# Nanobody mutations against a HicB family antitoxin

The target was a type II toxin-antitoxin system HicB family antitoxin from Gammaproteobacteria, possibly a single domain: MFDPTEYNITIRKVIIDGESVFEATIKELPDVAEYADSYSEAYELAIDTIETAAAMFAQAGKPFPSPYKQEQDYCATPILGYT

Starting nanobody, with both chains numbered sequentially: QVQLVESGGGLVQPGGSLRLSCAASGSVFSLVSMGWYRQAPGKQRELVAHIDSDGRIDYADSVKGRFTISRDNAKNTVYLQMNSLKPEDTAVYYCNEELTVPGGSGRYFPLGYESWGQGTQVTVSS

Backbone model:
């Protein structure tokens, strides 16, 4: 099931032309850079971008990049005893 | 796999015209920006004309008013109409496509998936 919040989004404050703005980048979509006046707005733009890209890939019948898996240490992985 | 096949190149006299075509297969054509680039011997490849997925067009200054790029999404084809050709236009012309997405801000961003054709020779000589 597609969940855009599983993608690796990095948000940081940057200075552009003497003004502080928030930059959102996406590890799986490395040429995307969204800018906004707040952290939450930058995150929402990144989420919107991921959703739009995924929808366009689906319309075209192409597989969309999966979220990069976080590095997993066997002992650090939450072991869910559900199975 | 995206495959781009250029055609329409050849030998033409100065002042003549040629129409290049680039047919794409395996492409998500509605999602791609298309471009024509050229490379003369001993020179760097340079952009000639570009048309993005929403139809915005850009030309190199050296070809403005003489070349026209267009796309036919139903045929998965991009064209370059080259008029008033000069010897300086002699080069191998390459078709390029790049997968893009409209961002939440409305700007298009490349997605890191790019394909190139093999090139077609254009020679302008008397």
């Amino acid at each position: 099931m597609f969940d855009p919040t599983e993608y690796n989004i990095t948000i940081r404050k940057v200075i552009i032309d003497g003004e502080s703005v928030f930059e959102a980048t996406i590890k799986e979509l490395p040429d995307v850079a969204e800018y906004a006046d707040s952290y939450s707005e930058a995150y929402e733009l990144a989420i919107d971008t991921i959703e739009t890209a995924a929808a366009m890939f689906a319309q075209a019948g192409k597989p969309f990049p999966s979220p990069y898996k976080q590095e997993q240490d066997y002992c650090a992985t939450p072991i869910l005893g559900y199975t | 796999q995206v495959q781009l096949v250029e055609s329409g190149g050849g030998l033409v006299q100065p002042g003549g015209s040629l129409r290049l075509s680039c047919a794409a297969s395996g492409s998500v054509f509605s999602l791609v920006s298309m471009g024509w680039y050229r490379q003369a011997p001993g020179k760097q490849r340079e952009l000639v004309a570009h048309i993005d997925s929403d139809g915005r067009i850009d030309y190199a200054d050296s070809v403005k008013g003489r070349f026209t790029i267009s796309r036919d999404n139903a045929k998965n084809t991009v064209y370059l109409q080259m008029n008033s050709l000069k010897p300086e236009d002699t080069a191998v012309y390459y078709c390029n496509e790049e997968l893009t997405v409209p961002g939440g801000s409305g700007r298009y961003f490349p997605l890191g998936y790019e394909s190139w054709g093999q090139g077609t020779q254009v020679t302008v000589s008397s």

All structures and outcomes here came from computation, not from laboratory measurement.

## Variant 1

Three CDR3 mutations came together: V to W at position 101, S to R at 105 and G to R at 112. The starting nanobody had no reliable placement, so the old residues' contacts were unknown. The set was predicted to impair binding and was dropped. Placement remained uncertain, leaving no structural explanation.

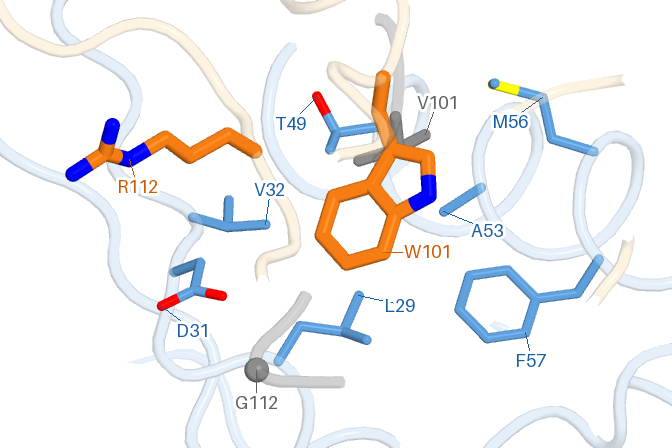
V to W at 101 and G to R at 112 near target V32, A53, M56 and F57, with old side chains gray, new ones orange and target residues blue. Here and below, any dashes link polar atoms that lie close in one sampled model; the text counts only contacts that most of the models share.

## Variant 2

CDR3 went from P to K at position 102, again with no known contacts beforehand. This was predicted to improve binding and became the best design so far. The nanobody now had a credible pose, although K102 only grazed target T52. Removing proline's backbone restriction may have let the loop settle.

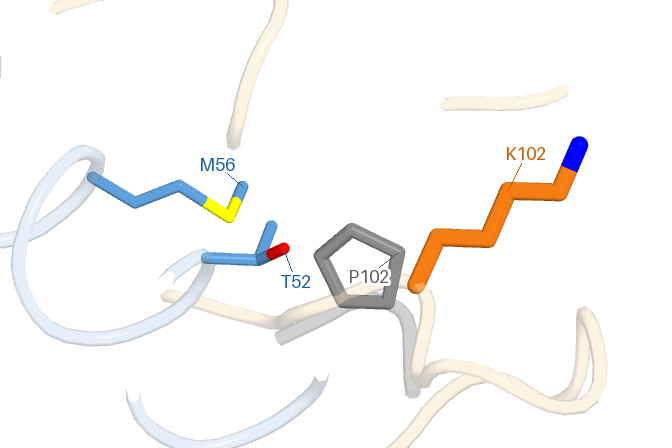
P to K at 102 with target T52 and M56.

## Variant 3

The mutation was Y to L at position 113 in CDR3. Tyrosine had packed against target F57 and K62 and hydrogen-bonded to the P63 backbone. Leucine was predicted to be tolerated, but was not adopted here. It kept both packing contacts, and binder L99 gained target M56, so the hydrogen bond seemed dispensable.

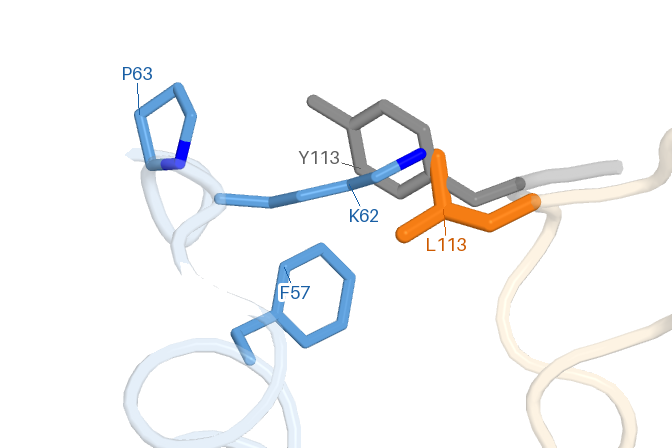
Y to L at 113 with target F57, K62 and P63.

## Variant 4

This variant combined V to F at position 101, P to A at 110 and Y to E at 113. Valine had touched target T52, A53 and M56, proline D31, and tyrosine F57, K62 and P63. The combination was predicted to be very damaging and was discarded. No dependable pose remained. Crowding at 101 or a charge beside target F57 could have contributed, but neither was isolated.

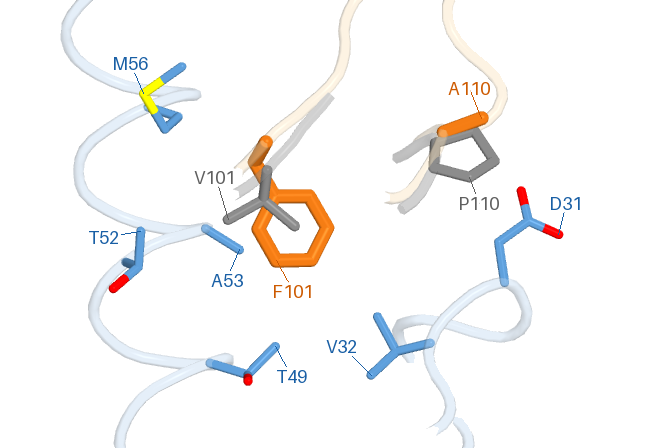
V to F at 101 and P to A at 110 with target D31, T52, A53 and M56.

## Variant 5

CDR2 changed from S to P at position 53, where serine had no consistent target contact. Predicted binding was essentially unchanged, and serine stayed for now. Proline made no steady contact either, which probably explained the indifference, though binder V28 lost touch with target A60.

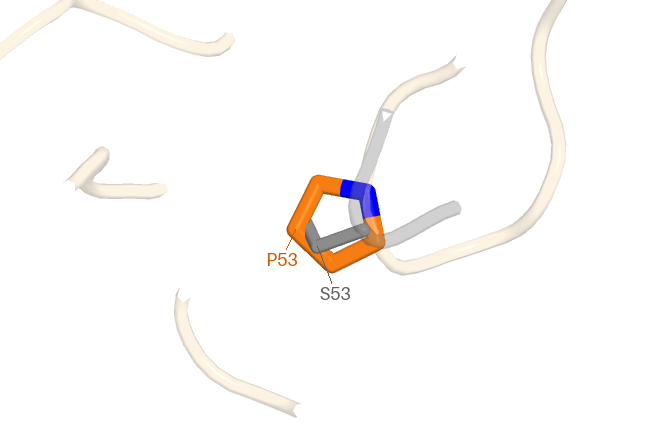
S to P at 53, with no target residue close enough to draw.

## Variant 6

The next mutation, P to H at position 110, replaced a proline resting on target D31. It was predicted to impair binding and was not kept. H110 made a backbone hydrogen bond to D31, and binder R107 reached target Y35. These gains apparently did not make up for proline's packing or rigidity.

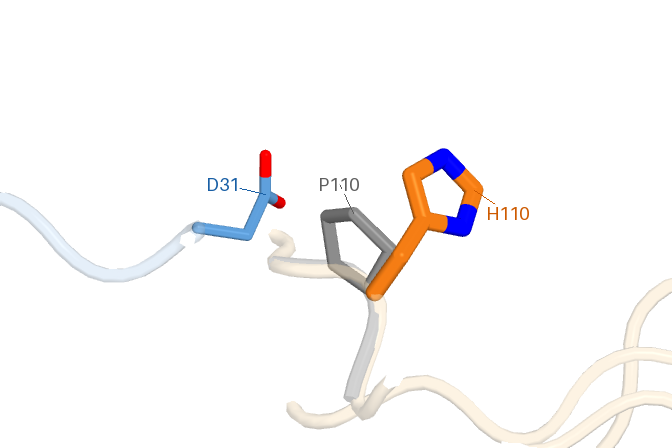
P to H at 110 with target D31.

## Variant 7

CDR3 went from F to N at position 109, where the ring had lain across target D31, V32, A33 and E34. The change was predicted to be damaging, so phenylalanine stayed. Asparagine packed only on target V32 and hydrogen-bonded to the A33 backbone. Elsewhere, binder Y113 gained a bond to target K62, while binder V101 and G104 lost contacts with A53 and T49, respectively. A small polar group probably could not replace the ring's broad coverage.

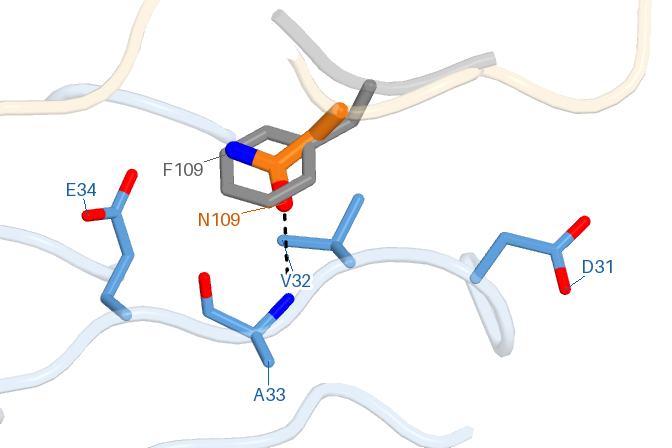
F to N at 109 with target D31, V32, A33 and E34.

## Variant 8

This variant joined S to P at position 53, G to H at 104 and Y to L at 113. Serine had lacked steady contacts, glycine had made backbone hydrogen bonds to target E34 and T49, and tyrosine had touched F57, K62 and P63. The trio was predicted to be advantageous, and all three were carried forward.

H104 kept the backbone bond to target E34, packed on E34, L45 and D48, and hydrogen-bonded to D48. P53 and L113 behaved as before. Nearby contacts shifted, with binder V101 trading target M56 for T49 and binder S105 losing its bond to E34. Since the other two mutations had been neutral individually, histidine was the likeliest contributor, though it was not tested alone.

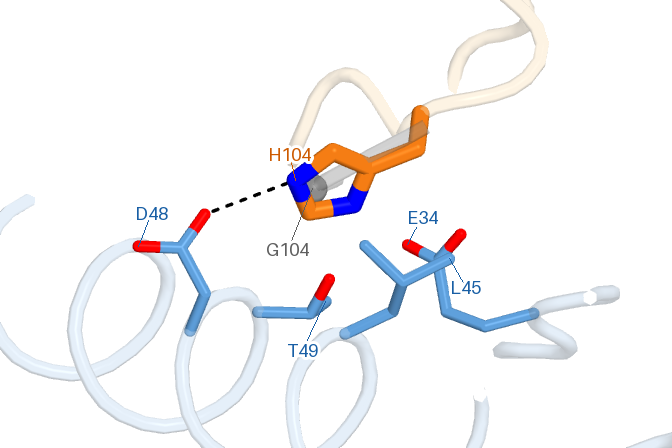
G to H at 104 with target E34, L45, D48 and T49.

## Variant 9

The binder's CDR1 changed from V to I at position 32, a site with no steady target contact. This was predicted to impair binding severely and was rejected. The nanobody could no longer be placed reliably. The contacts did not explain this, although the extra methyl group might have disturbed the binder's own packing.

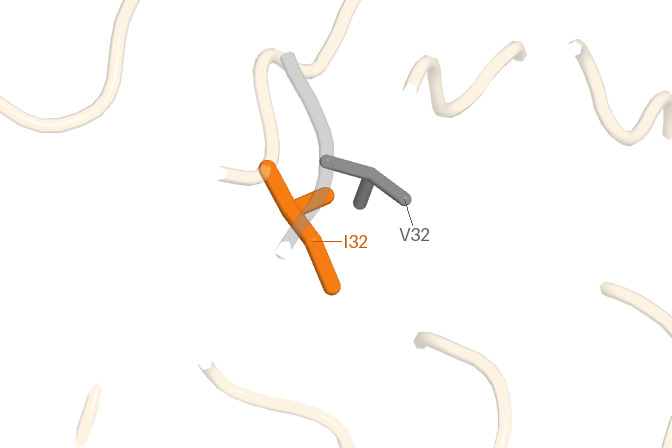
V to I at binder position 32, with no target residue close enough to draw.

## Variant 10

The mutation was L to S at position 99 in CDR3, where leucine had packed on target M56, F57 and A60. Serine was predicted to be highly damaging and was dropped. The pose became uncertain, plausibly because a small polar side chain left this hydrophobic helix face uncovered.

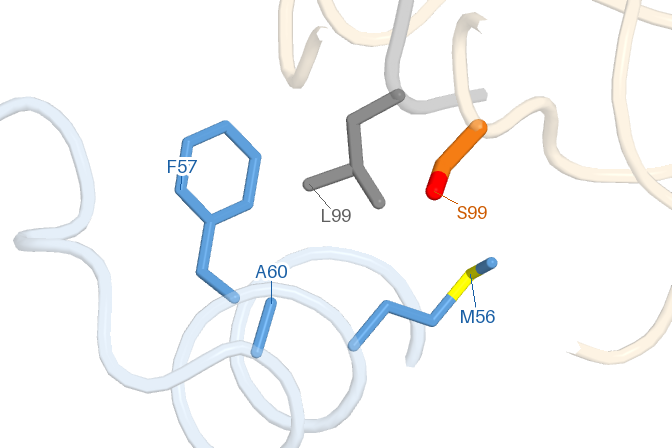
L to S at 99 with target M56, F57 and A60.

## Variant 11

The same leucine, contacting target M56, F57 and A60, was changed from L to F at position 99. This too was predicted to impair binding greatly, and leucine stayed. Again no trustworthy pose emerged. Taken with serine, this suggested that the site needed a particular size and shape as well as hydrophobicity.

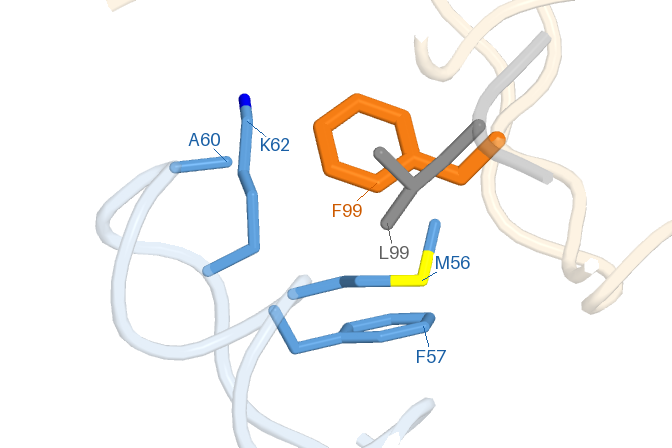
L to F at 99 with target M56, F57, A60 and K62.

## Variant 12

Three mutations were made: L to W at position 31 in CDR1, L to Q at 99 and V to I at 101. Binder L31 had touched target M56 and Q59, L99 had covered M56, F57 and A60, and V101 had met T49, T52 and A53. The set was predicted to be very damaging and was discarded. W31 and Q99 merely brushed M56, whereas I101 kept valine's partners and added M56. Lost packing at 31 and 99 was the likelier cause, though their shares could not be separated.

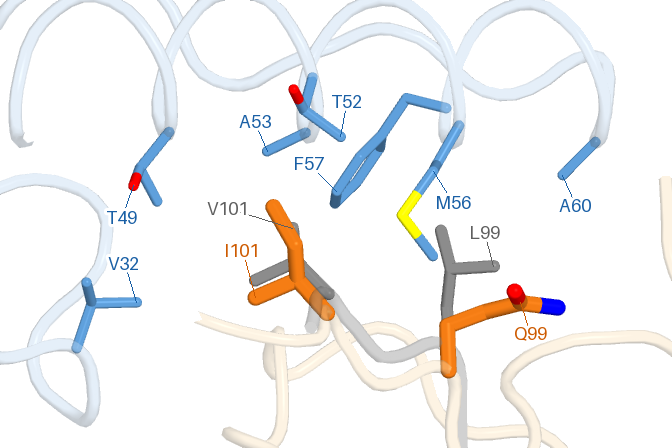
V to I at 101 and L to Q at 99 with target T49, T52, A53, M56, F57 and A60.

## Variant 13

This variant carried V to P at position 101, F to W at 109 and P to A at 110. Valine had packed on target T49, T52 and A53, phenylalanine on D31, V32 and A33, and proline on D31. Together they were predicted to impair binding sharply, and none was kept. No reliable pose survived. Adding one proline and removing another may have reshaped CDR3, but no single mutation could be blamed.

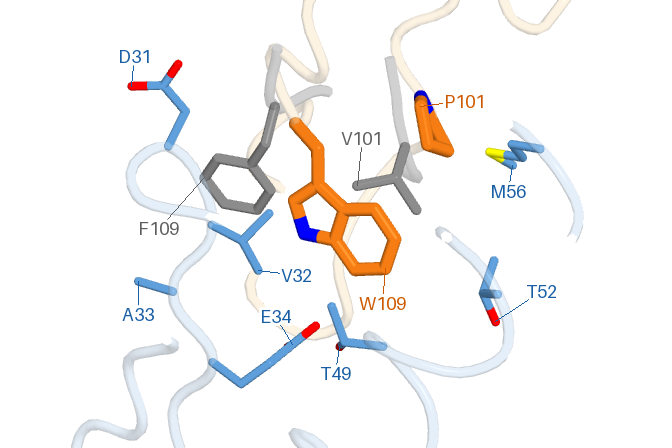
F to W at 109 and V to P at 101 with target D31, V32, A33, T49 and T52.

## Variant 14

CDR1 went from L to I at position 31, where leucine had packed on target M56 and Q59. The swap was predicted to improve binding, giving a new best design so far. Isoleucine touched the same two residues, so the contacts did not explain the gain. Its branching near the backbone may have steadied the loop.

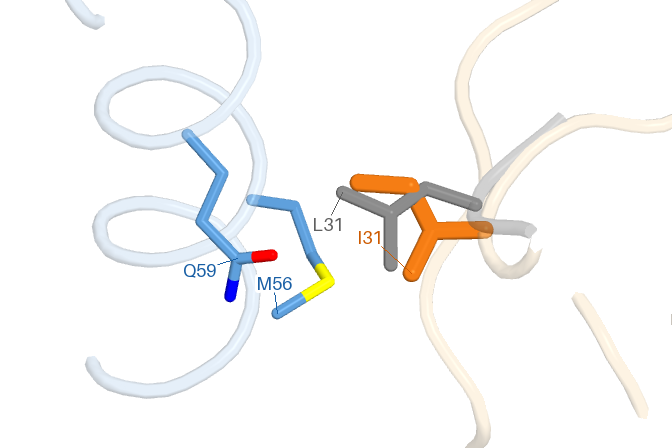
L to I at binder position 31 with target M56 and Q59.

## Variant 15

The mutation was H to L at position 104. In the best design so far, histidine had hydrogen-bonded to target E34, D48 and T49 and packed on E34, L45 and D48. Leucine was predicted to be damaging and was not retained. It still packed on L45 and D48 but made no hydrogen bonds. Although binder S105 and F109 picked up E34, this acidic patch seemed to prefer a hydrogen-bonding side chain at 104.

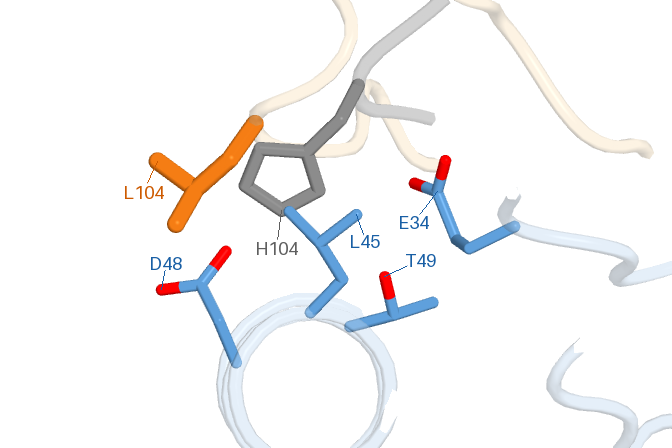
H to L at 104 with target E34, L45, D48 and T49.

## Variant 16

CDR3 changed from L to H at position 111, where leucine had rested on target A53 and F57. Histidine was predicted to impair binding heavily and was rejected. The pose became unreliable, probably because a polar ring suited this nonpolar spot poorly.

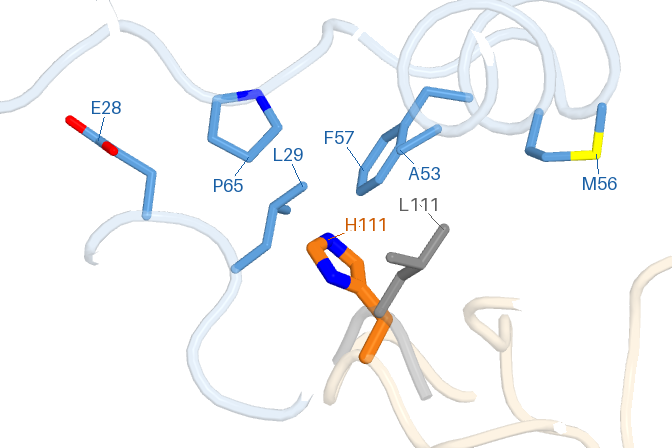
L to H at 111, overlaid on the earlier design's pose, with target L29, A53, M56 and F57.

## Variant 17

The mutation T to V at position 100 replaced a threonine that only grazed target M56. It was predicted to be tolerated, without a gain, so threonine stayed. Valine likewise grazed M56, suggesting the hydroxyl mattered little, although binder V28 lost target Q59 and H104 lost its bond to T49.

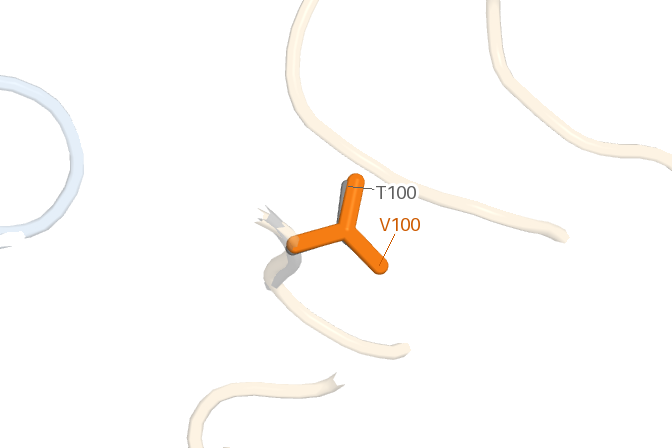
T to V at 100, with no target residue close enough to draw.

## What the predictions favored

The best design overall was variant 14, with a confidently modelled interface and far better predicted binding than the start. It carried L to I at position 31, S to P at 53, P to K at 102, G to H at 104 and Y to L at 113.

Final sequence: QVQLVESGGGLVQPGGSLRLSCAASGSVFSIVSMGWYRQAPGKQRELVAHIDPDGRIDYADSVKGRFTISRDNAKNTVYLQMNSLKPEDTAVYYCNEELTVKGHSGRYFPLGLESWGQGTQVTVSS

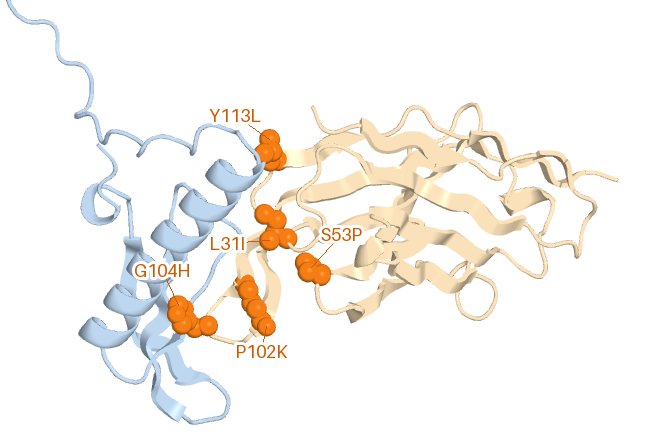
The final complex, with the target pale blue, the binder pale orange and side chains differing from the start as orange spheres.

The predictions favored medium-sized aliphatic side chains along the target helix from T49 to A60. Binder L99 covered M56, F57 and A60, L111 covered A53 and F57, and V101 lay on T49, T52, A53 and M56. Binder I31 met M56 and Q59, V28 touched Q59, and leucine sufficed at 113 against F57 and K62.

Along target D31 to A33, the predictions preferred the binder's aromatic F109 followed by P110. The acidic patch at target E34 and D48 favored a side chain that could both pack and hydrogen-bond, as H104 did. Lysine was preferred over proline at binder position 102 despite minimal contact.

The changes to avoid, by these predictions, were polar residues at binder positions 99, 109 and 111, phenylalanine at 99, histidine at 110, leucine at 104, and even the small enlargement of binder V32 to isoleucine.